Substitutions at the interface between a minibinder and a Corynebacterium TM2 domain protein

The target is a TM2 domain-containing protein from Corynebacterium, possibly just one domain of it: MTNPYSNQQQQVDPAVLQRAQMQYDDRKKNQTVMWLLWLFLGYIGAHRYYLGNTGYAIGMTLTLGGLGMWALIDAFLINKAYARKNDEIRHRVFAENGVANM

The starting design is a minibinder of 86 residues: GLSKFARALLKLIEIAKDEDADEDDYAEAMIKNNSELMKEMSEEIFELMSQFKILIALNPGDYDDDDQRDKIIDFFKTLVEIYKNQ

The site is mostly helical and hydrophobic. Side chains from the binder's four helices gather around the target's Met69, Trp70, Leu72, Ile73 and Phe76, next to a glycine-rich loop running from Gly65 to Gly68. The target's Trp35, Trp38 and Leu39 form one flank, and its Arg48 and Arg84 offer positive charge on another.

Every structure and outcome here is predicted, and no binding has been measured. Each candidate is made from the best design so far, the reference, and compared with it.

We begin with K53W and F75I. The binder's Lys53 lies against the target's Trp38 and hydrogen-bonds to the backbone of its Leu39, while the binder's Phe75 rests on the target's Leu72. Predicted binding drops sharply. No reliable complex emerges, so there are no new contacts to inspect. Losing either the lysine's hydrogen bond or the phenylalanine's ring could be responsible.

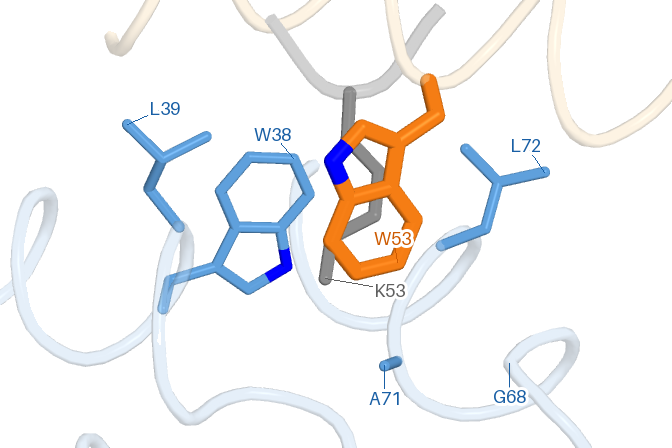
K53W near the target's Trp38, Leu39 and Leu72, with the old side chain gray, the new one orange and target residues blue. Only one of the repeated predictions is pictured each time, with dashes for its possible hydrogen bonds; a bond that most other predictions lack is treated as absent in the text.

The next candidate combines P60H and I72T. The binder's Pro60 touches the target's Trp35, and its Ile72 sits against the target's Leu72, Ala75 and Phe76. This variant is expected to bind more strongly, and it becomes the reference. His60 stays on Trp35, Thr72 keeps Leu72 and Phe76 but lets go of Ala75, and the binder's Tyr63 now reaches Trp35 too. Histidine may offer the indole a better partner, and removing proline may ease the helix, but the credit cannot be divided between the substitutions.

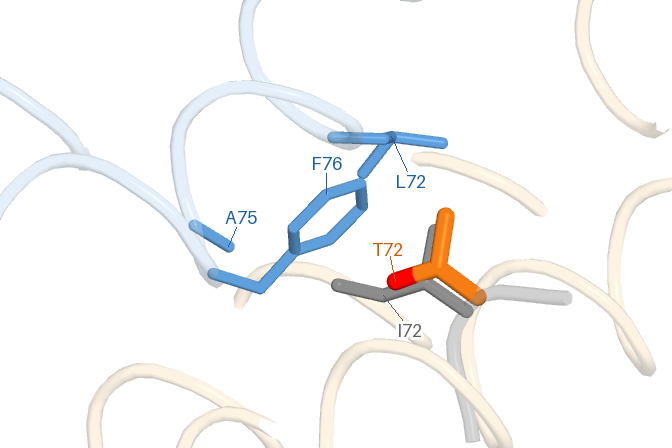
I72T beside the target's Leu72, Ala75 and Phe76.

With His60 and Thr72 in place, N34Q lengthens an amide by one methylene. The binder's Asn34 contacts the target's Thr63 and hydrogen-bonds to the backbone of its Gly66. Our calculations indicate that the substitution strongly disfavors complex formation, and the binder's position becomes uncertain. Since the functional group is unchanged, reach is the likely problem: the longer side chain may overshoot the loop backbone.

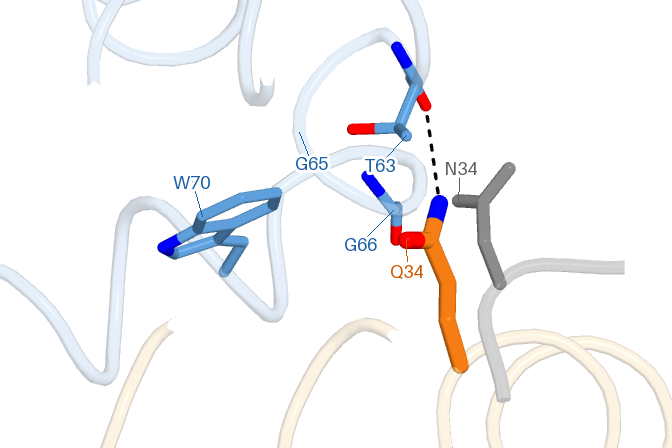
N34Q near the target's Thr63, Gly65, Gly66 and Trp70.

N34L replaces the same asparagine, the partner of the target's Thr63 and Gly66, with a nonpolar residue of similar shape. Predicted affinity is much lower, with no convincing pose. Leucine has about the same length but its side chain cannot hydrogen-bond. Taken with the glutamine result, this suggests that the loop needs both a polar group and a short reach.

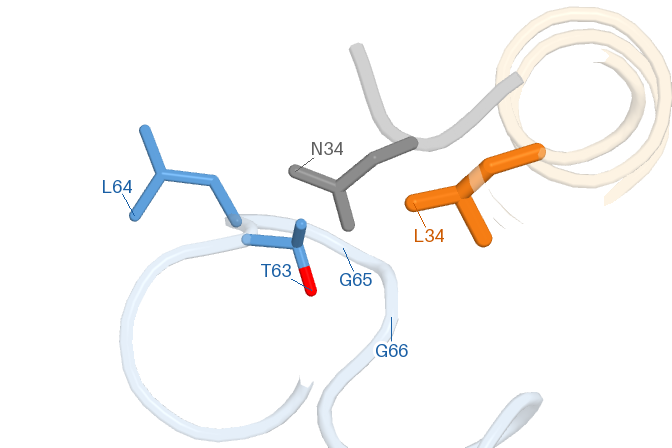
N34L alongside the target's Thr63 to Gly66.

Y63W and F75N come as a pair. The binder's Tyr63, in a loop, leans on the target's Trp35, and its Phe75 covers the target's Leu72. Modelled binding falls steeply, and the chains find no dependable arrangement. Asparagine puts a small polar group beside a leucine, which seems a poor match, although the bulkier tryptophan could also contribute.

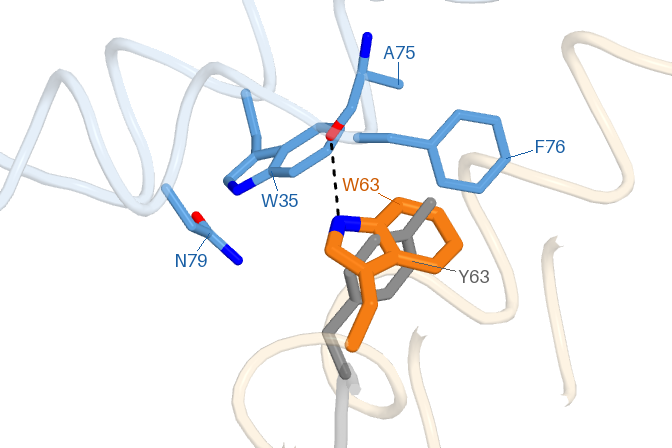
Y63W near the target's Trp35, Ala75, Phe76 and Asn79.

Another candidate carries M30K and R69Y. In the reference, the binder's Met30 nestles among the target's Met69, Trp70 and Ile73, and its Arg69 lies on the target's Phe76. The variant should bind far more weakly, and it cannot be docked with confidence. Placing a lysine charge among three hydrophobic side chains is probably costly, but the tyrosine's share is unknown.

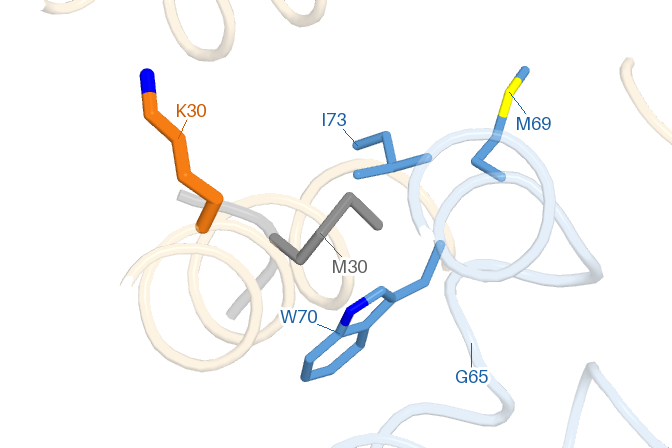
M30K overlaid on the reference pose, with the target's Met69, Trp70 and Ile73.

L9E puts a carboxylate on the binder's first helix, where Leu9 touches the target's Met69. The calculations weigh heavily against complex formation and give no trustworthy geometry. A methionine offers nothing to compensate a negative charge, so the substitution probably trades nonpolar packing for a desolvation penalty.

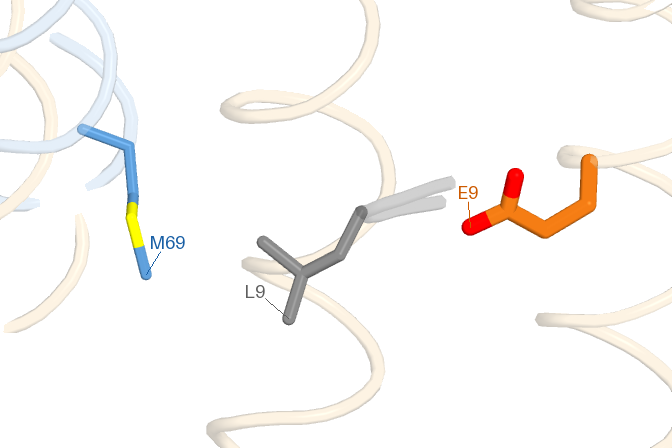
L9E overlaid on the reference pose, next to the target's Met69.

M49I exchanges one hydrophobic residue for another in the binder's third helix, where Met49 spans the target's Gly68, Met69 and Leu72. Afterwards the computed affinity is far lower and the pose is unresolved. Hydrophobicity alone appears insufficient. Isoleucine is shorter and branches close to the backbone, so it may fail to follow a surface that the flexible methionine can trace.

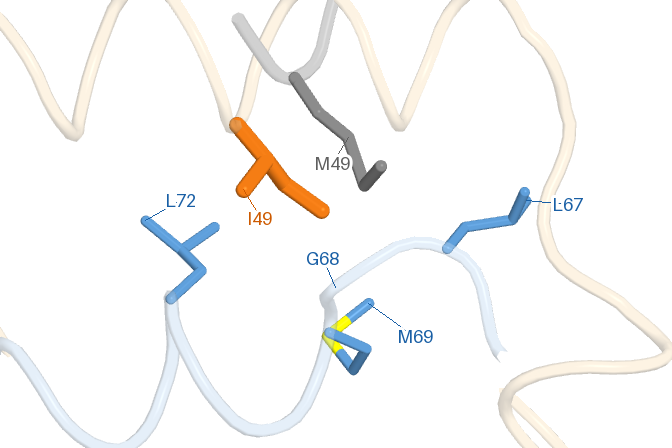
M49I with the target's Leu67, Gly68, Met69 and Leu72.

F75I now appears on its own, removing the binder ring that rests on the target's Leu72. Predicted binding goes down a long way, again without a well-defined complex. This substitution is therefore damaging by itself, and the earlier pairing with K53W says little about Lys53. The broad ring may supply packing, against Leu72 or within the binder, that a smaller aliphatic group cannot.

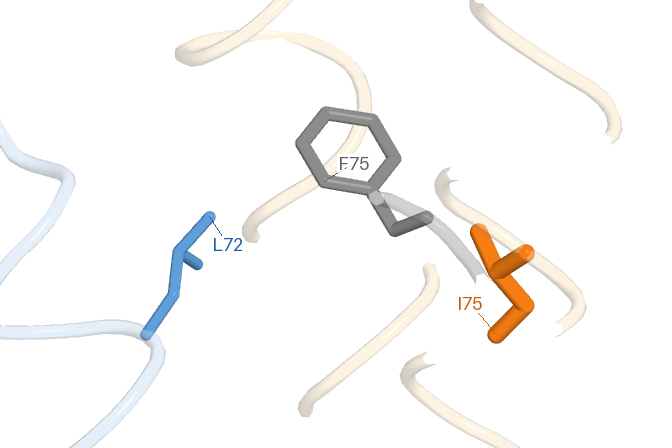
F75I overlaid on the reference pose, beside the target's Leu72.

I45W and K53F add two aromatics to the binder's third helix. Ile45 only grazes the target's Met69, while Lys53 now lies along the target's Trp38 and Leu72 and bonds to its Leu39 backbone. We expect much weaker binding from this variant, whose placement is unreliable. Phenylalanine cannot make the lysine's hydrogen bond, and tryptophan may crowd the area around Met69. Either could explain the loss.

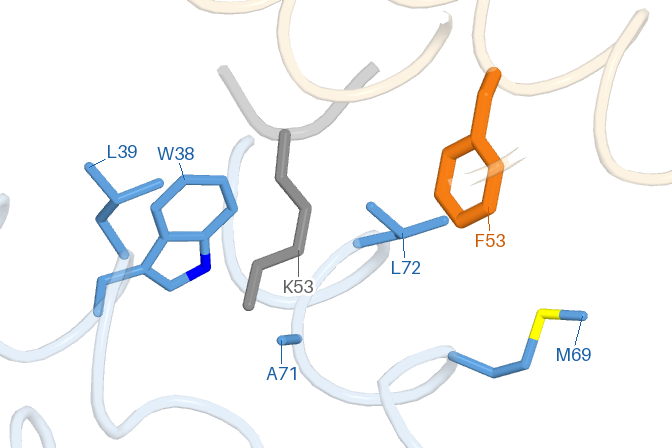
K53F overlaid on the reference pose, near the target's Trp38, Leu39 and Leu72.

F5V is paired with K53E. The binder's Phe5 contacts the target's Met69, and Lys53 is the hydrogen-bond partner of the target's Leu39 backbone. The modelling strongly disfavors this complex and settles on no clear orientation. Valine gives up most of the ring's surface, and glutamate cannot donate to a backbone carbonyl. Like the tryptophan and phenylalanine variants, this fits a need for lysine without establishing one, since each carries a second substitution.

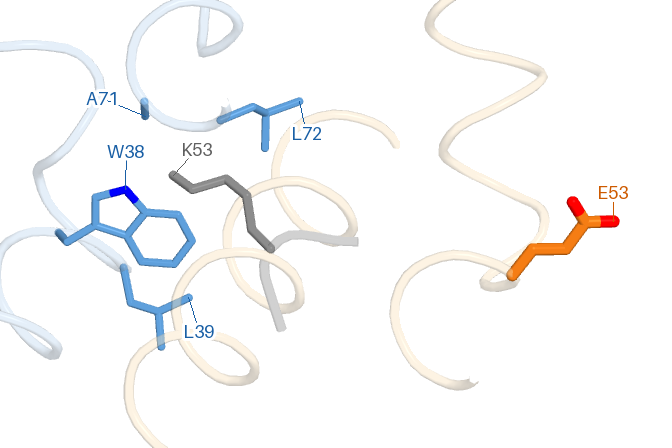
K53E overlaid on the reference pose, with the target's Trp38, Leu39, Ala71 and Leu72.

F5M changes only the binder phenylalanine that meets the target's Met69, keeping the position large and nonpolar. Predicted affinity is greatly reduced, and no credible pose remains. Aromatic rings often pack well against methionine sulfur, and neither methionine nor valine supplies such a flat face. The ring may also help hold the binder's own helices together.

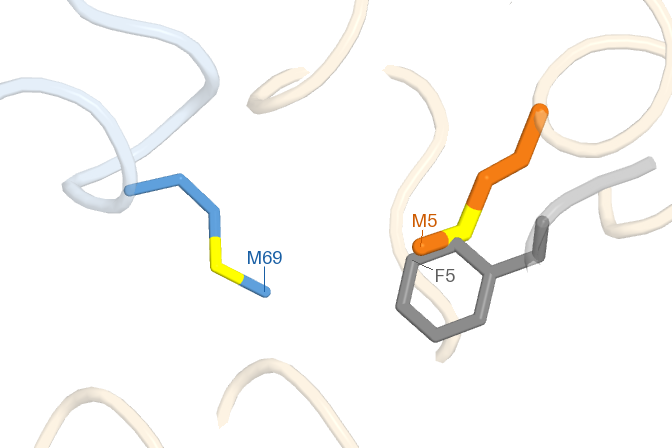
F5M overlaid on the reference pose, by the target's Met69.

L9V and F75M are both conservative in character. The binder's Leu9 meets the target's Met69, and its Phe75 meets the target's Leu72. Computed binding declines severely, leaving the interface undefined. The two effects cannot be separated, but valine may fall short of Met69, and methionine, like isoleucine and asparagine, lacks the ring at position 75.

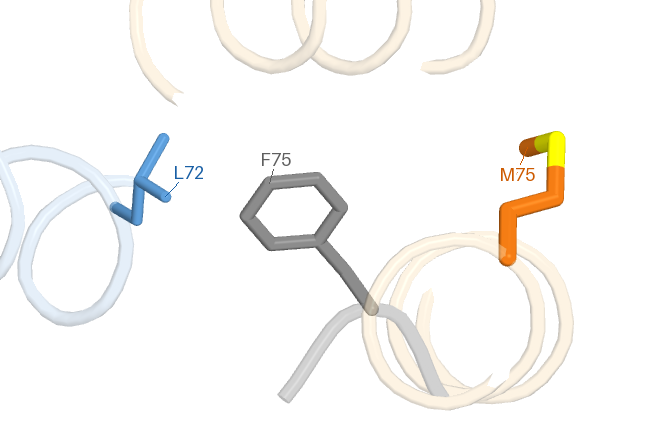
F75M overlaid on the reference pose, next to the target's Leu72.

M30F introduces a ring where the binder's Met30 fits among the target's Met69, Trp70 and Ile73. The variant will presumably bind far less well than the reference, and the prediction cannot place it securely. The space seems to call for a side chain that is both flexible and uncharged: phenylalanine is rigid and wide, while the earlier lysine is flexible but charged.

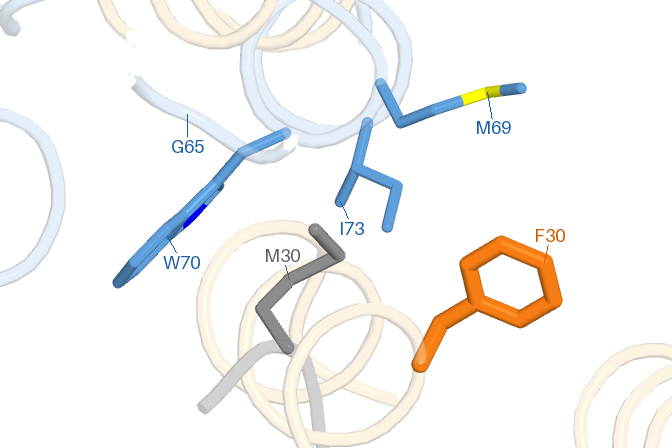
M30F overlaid on the reference pose, among the target's Gly65, Met69, Trp70 and Ile73.

M49S comes with L79I. The binder's Met49 covers the target's Gly68, Met69 and Leu72, whereas its Leu79 just brushes Met69. Our calculations show a large penalty for complex formation, with no dependable structure. Serine would leave much of the methionine's space empty, consistent with the need for reach inferred from M49I, though L79I may add to the damage.

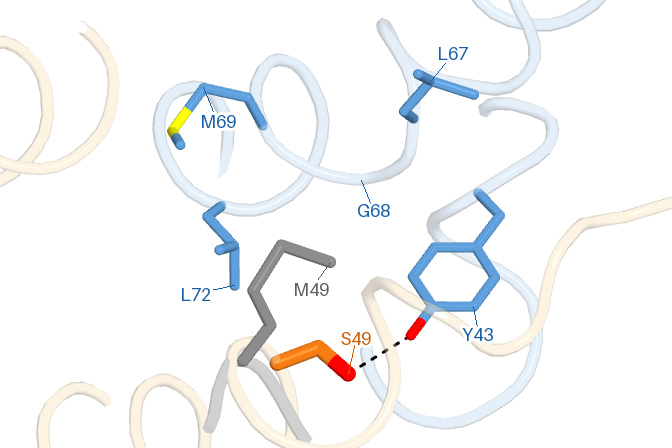
M49S near the target's Leu67, Gly68, Met69 and Leu72.

E23W and A57L enlarge residues on separate flanks. The binder's Glu23 forms salt bridges with the target's Arg48 and Arg84 and touches its Tyr56, while the binder's Ala57 sits against the target's Leu39. Modelled affinity ends up far lower, and the binding mode is uncertain. Tryptophan necessarily gives up the salt bridges, and leucine may not fit where alanine does, so both are suspects.

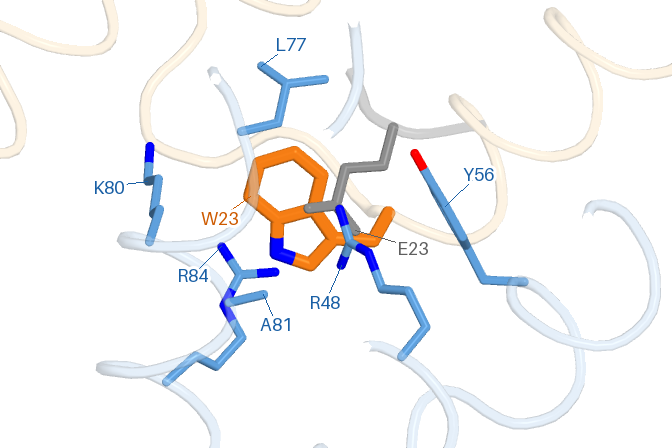
E23W with the target's Arg48, Tyr56, Lys80 and Arg84.

Q68R lengthens a side chain on the binder's fourth helix, where Gln68 contacts the target's Ala75 and Phe76. Predicted binding goes up, and this candidate becomes the reference. Arg68 keeps both contacts, extends to the target's Trp35 and hydrogen-bonds to the Ala75 backbone. The binder's His60 also gains a hydrogen bond to Trp35 and a contact with the target's Gln31. In exchange, the binder's Leu12 and Met30 lose the target's Ile73, and its Ile56 loses Ala75. Arginine's length and guanidinium group probably let it bridge an aromatic surface and a backbone carbonyl.

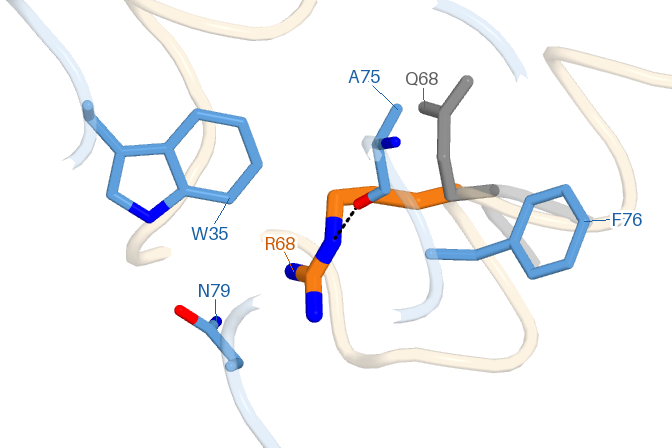
Q68R beside the target's Trp35, Ala75, Phe76 and Asn79.

The best design overall carries P60H, I72T and Q68R: GLSKFARALLKLIEIAKDEDADEDDYAEAMIKNNSELMKEMSEEIFELMSQFKILIALNHGDYDDDDRRDKTIDFFKTLVEIYKNQ

It is predicted to bind far better than the starting design, with a confidently modelled interface in which the binder's Thr72 also hydrogen-bonds to the backbone of the target's Leu72.

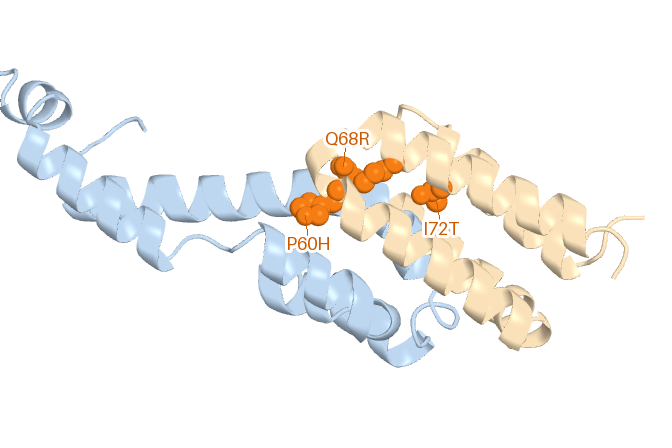
The whole final complex, with the target pale blue, the binder pale orange and the side chains that differ from the start as orange spheres.

For this target, the predictions favor a closely fitted nonpolar cover over Met69, Leu72 and their neighbors. On the binder, that means phenylalanine at positions 5 and 75, flexible methionine at 30 and 49, and leucine at 9, with the short amide of Asn34 bonding to the target's Gly66 backbone. Toward the target's Trp35, Ala75 and Phe76, they favor polar side chains that both pack and hydrogen-bond: Arg68 and, as a pair, His60 and Thr72. The binder's Lys53 and Glu23 are worth keeping for their backbone bond and salt bridges, though neither is tested alone. The things to avoid are charge beside the target's Met69, a longer or nonpolar residue at binder position 34, and changes of shape in the central patch, even between hydrophobic residues.